# Designing a minibinder for an Arthrobacter DUF3846 protein

How does a small helical protein cover a surface that is oily in some places and charged in others? Our target, a DUF3846 domain-containing protein from unclassified Arthrobacter, mixes hydrophobic side chains with charged groups and exposed backbone. Burying the oily parts is generally favorable, but polar groups that give up water need new partners.

Target sequence: MNTTYNALVVPARLTQPVRIEAVNTDMSALQKVLAGNVGSITGADWHVYLNDEGNRMPPNVRAEVLIREAGVDIEDCVHGAAVFLGLEGMFRNRTFRAI

Starting 65-residue binder: SELEKEIKKEFKKQGFSKKYAEVILEALSGSKKDRKIALEILKKIFLKPNPKMEKIFELLDEYVN

Computed backbone of the complex, before any changes:
């Protein structure tokens, strides 16, 4: 079953605009969008999917600003594209480096 | 453009960084349909209602409508 949600997509390259897209949240679809392994940071009412391979991707200043201003104290810079979803009740206990 | 300047000024007044305001406005740069969807998502994730945000919401509502 394909499950898609409107998401805020924040590319790492500043030449690519921040945009709204319908995003499939199946793992294989997310791996394609994020170009690698998928990690996540979870807030109270939201979820962001990130590339889990860290320093191999370019830094994503726009996503970092959004995450920090949302009140999440991340230890490392955000790298690679980020996909933000406002999904109530869609918290999954996925292993990720974010605390 | 004058509305964008006012929005950035209000974000700064409320203690948000300049970059944050720029990212929010960039997310709202699409078609009228896309802007309204984007604002709904931003309010759900980032721009939570509280008295501090009242003026910002007024300006953003004007911007997307």

All structures and binding outcomes here are computed rather than measured. Each round mutates the best design so far, initially the starting binder.

Round 1. Problem: What is the expected effect of p.Phe46Met + p.Lys48His on binding? Solution: It is likely much weaker, so the starting design stays. Binder Phe46, in helix 3, originally rests against target Leu66, Ala70 and Phe84, while loop residue Lys48 forms a salt bridge with target Asp45. The variant cannot be placed reliably; losing the ring, the charge or both could be responsible.

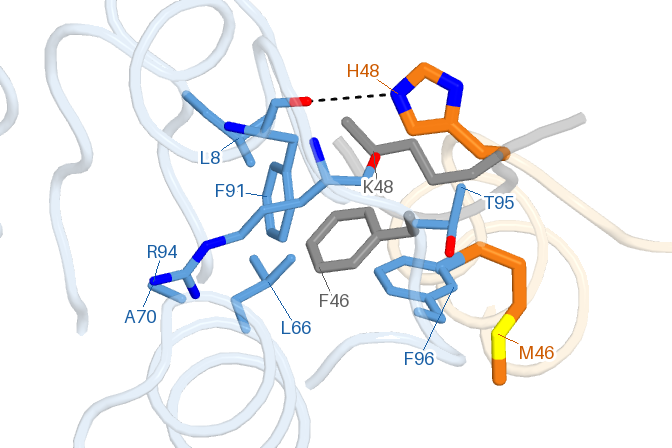
The p.Phe46Met + p.Lys48His mutations, with old side chains gray, new ones orange, and target residues including Leu66 and Ala70 blue. Throughout, dashed lines are the polar contacts of just the one model drawn; only those that persist from model to model count as bonds in the text.

Round 2. Problem: Would p.Glu26Tyr + p.Ile37Val leave binding unaffected? Solution: No, predicted binding drops sharply, and both are discarded. Binder Glu26, in helix 2, touches target Val18, hydrogen-bonds to its backbone and pairs with target Arg62. Binder Ile37, in helix 3, meets target Asn6. Tyrosine removes the charge and valine shortens the reach, which may be why no convincing complex emerges.

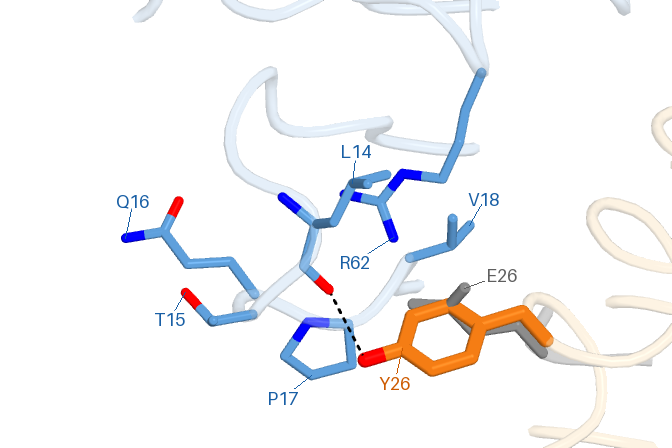
The p.Glu26Tyr mutation with target Pro17, Val18 and Arg62.

Round 3. Problem: If built, would p.Glu40Asn + p.Asn50Leu beat the best design so far? Solution: Most likely, yes, and both carry forward. Neither binder position, 40 in helix 3 or 50 in the following loop, steadily touches the target before or after. Elsewhere, binder Ala27 gains target Leu8, and binder Asp34 and Ile37 gain target Ile20, while binder Phe46 leaves target Leu66 and Ala70. The benefit appears indirect.

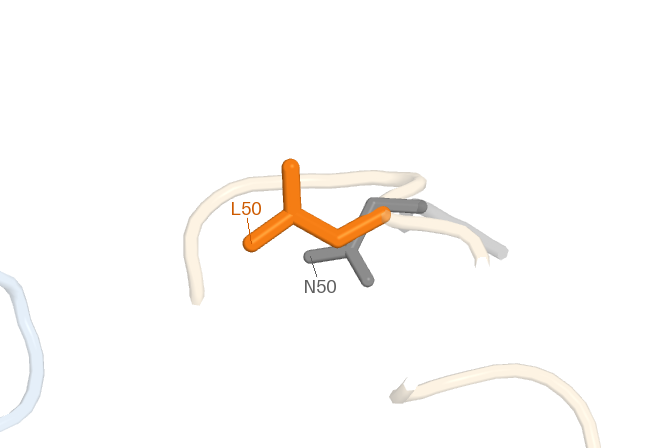
The p.Asn50Leu mutation, with the old binder overlaid on the new pose and no target residue near enough to draw.

Round 4. Problem: Is p.Lys19Met + p.Ala38Tyr likely to reinforce the interaction? Solution: No, it likely stays about the same, and neither is kept. In helix 2, binder Met19 adds target Val61 and Arg62 to lysine's contact with Val65. In helix 3, binder Tyr38 touches target Ile20, as alanine does. The binder shifts, however, and losses that include its Glu26 hydrogen bond may offset the gains.

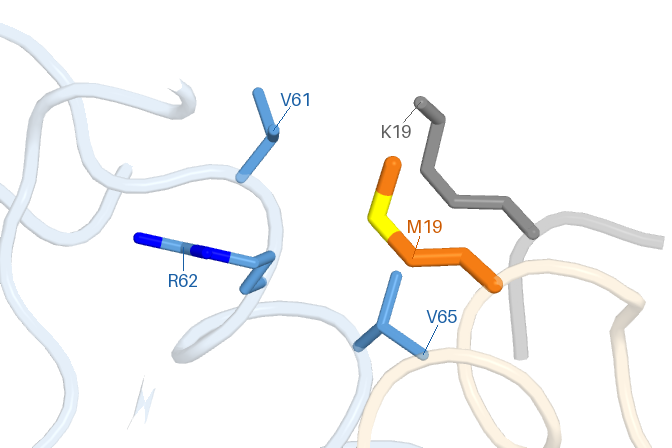
The p.Lys19Met mutation with target Val61, Arg62 and Val65.

Round 5. Problem: How is p.Glu26Thr + p.Ala38Asp expected to affect binding? Solution: It is likely severely impaired, so the pair is dropped. No dependable pose is found. Threonine cannot reproduce glutamate's salt bridge to target Arg62, and aspartate would put a charge against oily target Ile20. Either could be costly.

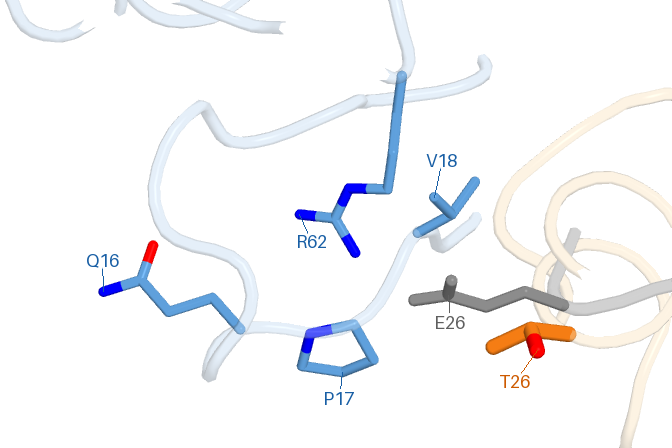
The p.Glu26Thr mutation overlaid on the earlier pose, with target Val18 and Arg62.

Round 6. Problem: Is binding unchanged by p.Tyr20His + p.Val23Phe? Solution: No, it is predicted to fall steeply, and neither survives. In helix 2, binder Tyr20 lies across target Val65, Leu66 and Glu69, while binder Val23 meets target Arg62 and Leu66. Histidine may cover too little, or phenylalanine may crowd the site, but the variant's placement is too uncertain to tell.

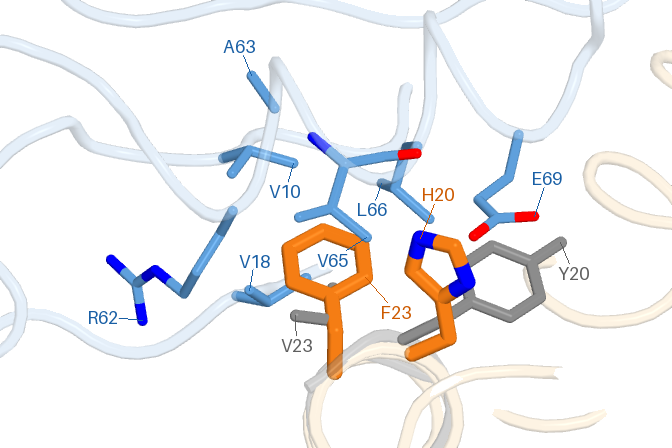
The p.Tyr20His + p.Val23Phe mutations overlaid on the earlier pose, with target Arg62, Val65, Leu66 and Glu69.

Round 7. Problem: Would a p.Glu26Asp + p.Asn40His variant outdo the best design so far? Solution: Probably not; it is predicted to fall short and is set aside. Binder Asp26 still touches target Val18 and pairs with target Arg62, but loses the backbone hydrogen bond. Binder position 40 still has no stable partner. Glutamate's extra carbon may provide useful reach, although the mutations are not tested separately.

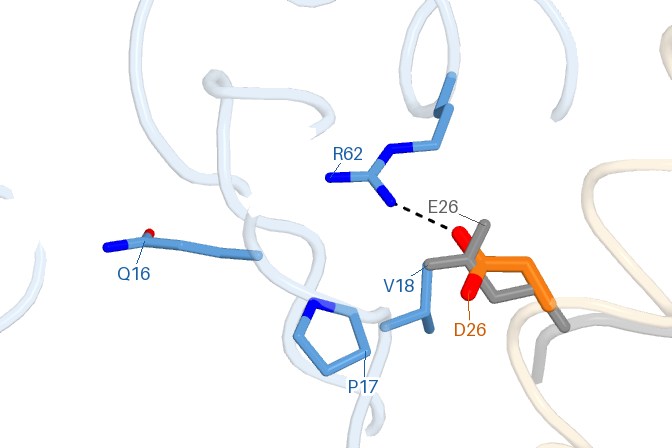
The p.Glu26Asp mutation with target Val18 and Arg62.

Round 8. Problem: Should we expect p.Tyr20Phe + p.Val23Lys to strengthen the interaction? Solution: No, it is likely badly undermined, and both are rejected. Binder Phe20 keeps only target Glu69, while binder Lys23 trades target Leu66 for Val65 and sits against Arg62. The binder moves and loses its Glu26 hydrogen bond. Neighboring positive charges and poorer hydrophobic coverage are plausible causes.

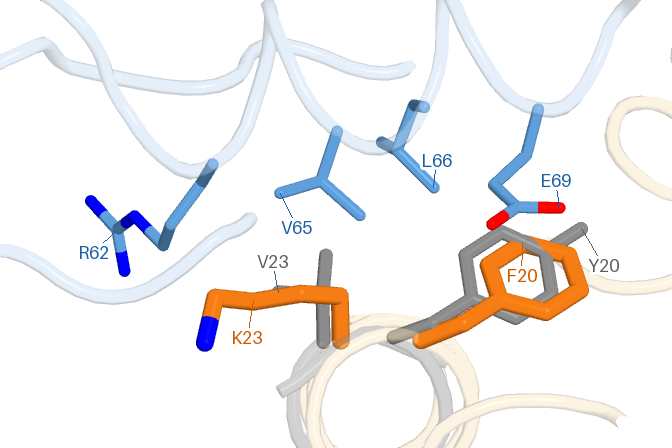
The p.Tyr20Phe + p.Val23Lys mutations with target Arg62, Val65, Leu66 and Glu69.

Round 9. Problem: What is the binding forecast for p.Asp34Glu + p.Ile45Val? Solution: Likely far weaker, so neither is retained. In helix 3, binder Glu34 only grazes target Ile20, which aspartate rests against. Binder Val45 keeps target Trp46 but loses Phe84. Looser packing along this helix may outweigh the contacts that binder Phe46 regains.

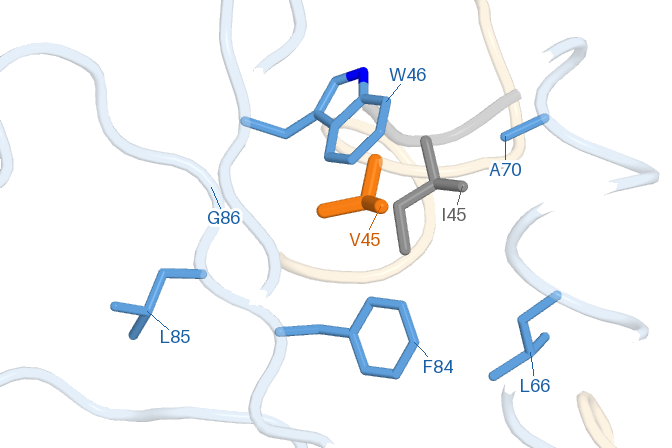
The p.Ile45Val mutation with target Trp46 and Phe84.

Round 10. Problem: Would binding hold steady with p.Glu26Trp + p.Ile41Asn? Solution: No, computed binding plunges, and the variant is discarded. Binder Ile41, in helix 3, nestles against target Ala7, Leu8 and Phe84, a nonpolar patch that probably suits asparagine poorly. Tryptophan also removes the charge facing target Arg62. Without a trustworthy pose, the new contacts are unknown.

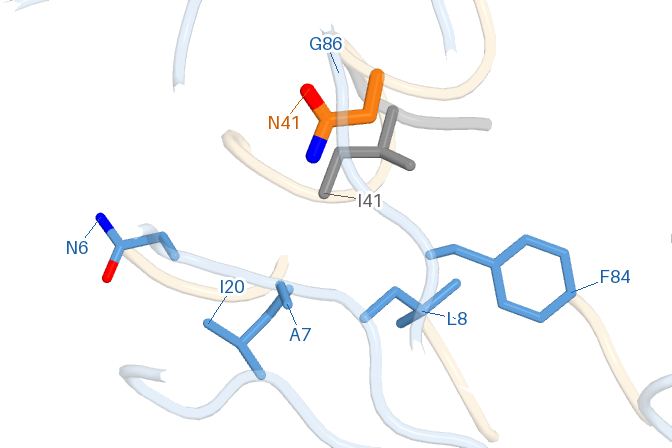
The p.Ile41Asn mutation overlaid on the earlier pose, with target Ala7, Leu8 and Phe84.

Round 11. Problem: If made, would p.Lys19Leu + p.Ala27Thr bind better than the best design so far? Solution: Probably not; predicted binding is weaker, and both are dropped. In helix 2, binder Leu19 adds target Val61 to Val65, and binder Thr27 adds target Val18 to Leu8. Meanwhile, binder Ile41 loses target Phe84 and binder Leu42 loses target Leu8. New packing on one helix may disturb the other.

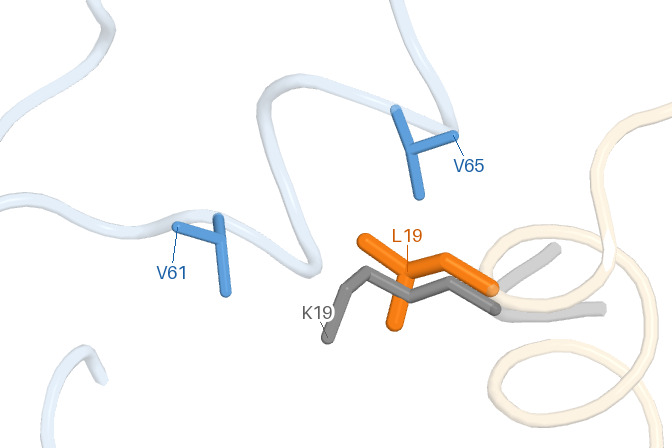
The p.Lys19Leu mutation with target Val61 and Val65.

Round 12. Problem: Is the interaction likely to be reinforced by p.Lys19Val + p.Glu26Ile? Solution: No, it is likely greatly weakened, so neither stays. Binder Val19 preserves the contact with target Val65. Binder Ile26 still touches target Val18 but makes neither the hydrogen bond nor the salt bridge, suggesting that packing alone is insufficient there.

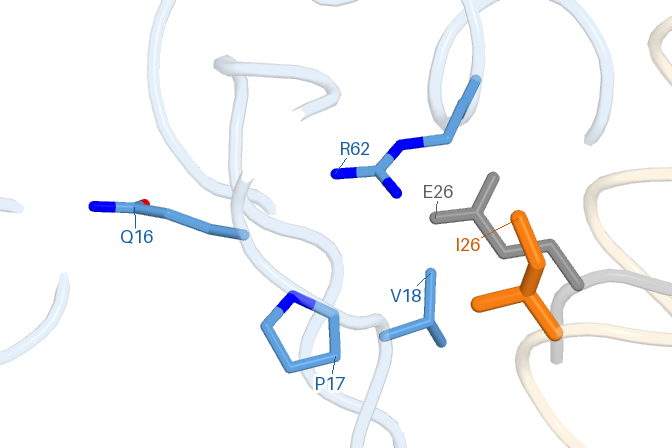
The p.Glu26Ile mutation with target Val18 and Arg62.

Round 13. Problem: What should p.Lys44Asn + p.Ile45Ser do to binding? Solution: It is likely impaired, and the pair is left behind. Binder Lys44, in helix 3, touches target Asp45 and forms a salt bridge with target Glu88; asparagine merely brushes that region. Binder Ser45 retains target Trp46 but, like valine, loses Phe84. Both losses may contribute.

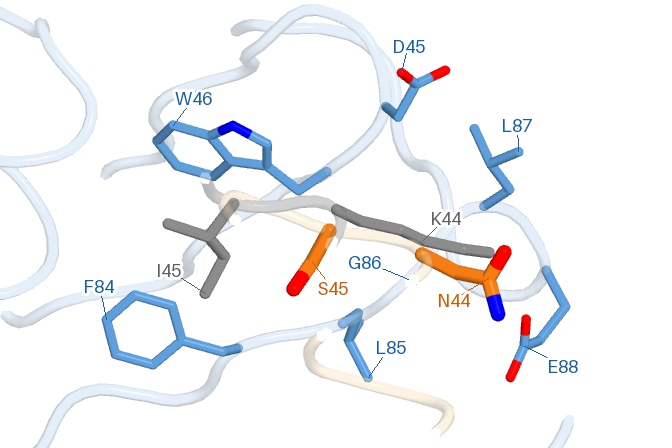
The p.Lys44Asn + p.Ile45Ser mutations with target Asp45, Trp46, Phe84 and Glu88.

Round 14. Problem: Would p.Lys19Glu + p.Phe46Tyr leave binding as it is? Solution: No, predicted binding rises greatly, and both carry forward. Binder Phe46 has no steady contact at this stage, whereas Tyr46 lies against target Leu66, Glu69 and Ala70 and hydrogen-bonds to the Leu66 backbone. Binder Glu19 only skims target Val65, lysine's packing partner. Tyrosine's hydroxyl plausibly anchors the ring, though the charge reversal could also contribute.

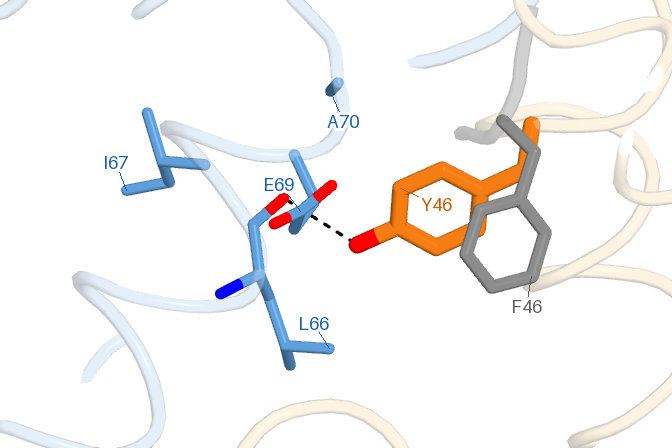
The p.Phe46Tyr mutation with target Leu66, Glu69 and Ala70.

Round 15. Problem: Once built, would p.Lys44Glu + p.Pro49Leu surpass the best design so far? Solution: Probably not; they are predicted to be about even, so neither mutation is adopted. Binder Glu44 keeps lysine's current contacts with target Asp45 and Gly86 and adds a hydrogen bond to the target Leu87 backbone. In the binder loop, Leu49 reaches target Ala70, unlike proline. Binder Ile45 loses target Phe84, perhaps cancelling these gains.

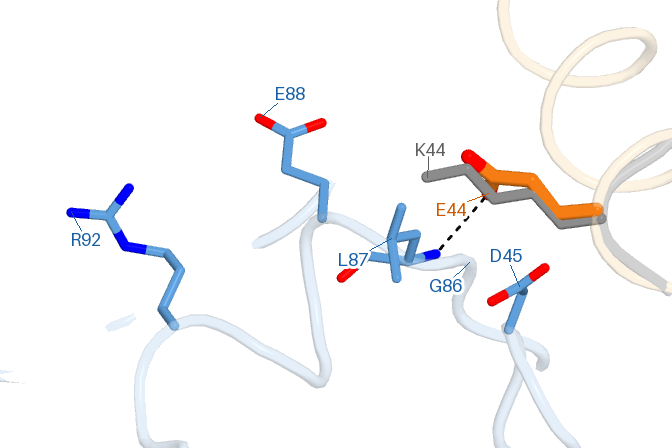
The p.Lys44Glu mutation with target Asp45, Gly86 and Leu87.

Round 16. Problem: Is p.Lys18Pro + p.Lys44Glu likely to tighten the interaction? Solution: No, it likely stays much the same, and neither is kept. Binder position 18, in helix 2, has no lasting target contact with either side chain. Binder Glu44 again bonds to the target Leu87 backbone, this time leaving target Asp45. The new bond may only repay the cost of displacing water.

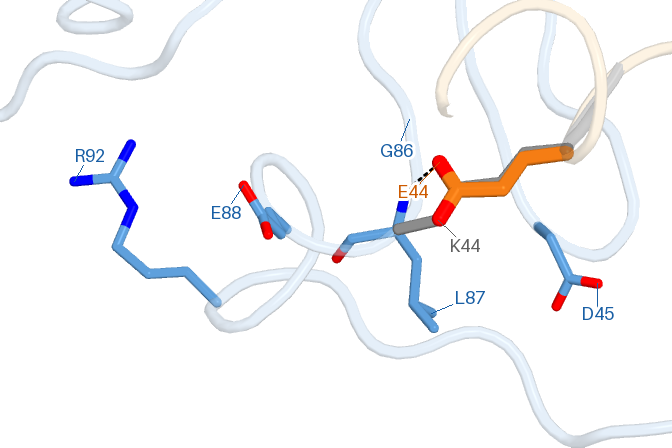
The p.Lys44Glu mutation with target Gly86, Leu87 and Glu88.

The overall best is the round 14 design, carrying p.Lys19Glu + p.Glu40Asn + p.Phe46Tyr + p.Asn50Leu. It is predicted to bind far better than the start, with a confidently modelled interface.

Final sequence: SELEKEIKKEFKKQGFSKEYAEVILEALSGSKKDRKIALNILKKIYLKPLPKMEKIFELLDEYVN

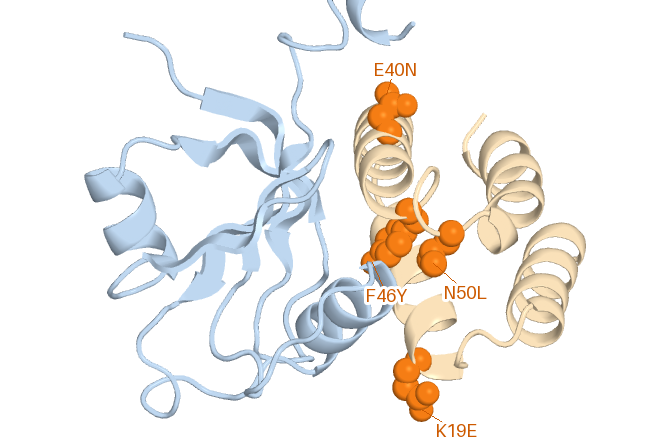
The final complex, with the target pale blue, the binder pale orange and side chains that differ from the start as orange spheres.

What does this target want? On binder helix 2, the predictions favor Tyr20 and compact, nonpolar Val23 against the target helix around Leu66. They also favor binder Glu26, which has the charge for target Arg62 and the length to reach the target Val18 backbone. Every variant replacing it fares worse, though each carries a second mutation.

On binder helix 3, they favor hydrophobic Ile37, Ala38 and Ile41 over the target's strands, and Ile45 against target Trp46 and Phe84. At binder position 46, the preferred design has tyrosine, offering both a ring and a hydrogen bond. It arrives together with binder Glu19, and the Asn40 and Leu50 pair appears to help without steady contact.

The predictions argue against shrinking the hydrophobic anchors or making them polar, and against bulk or positive charge at binder position 23. Nor do they reward extra contacts for their own sake: variants adding them at binder positions 19, 27, 44 or 49 bring no expected gain.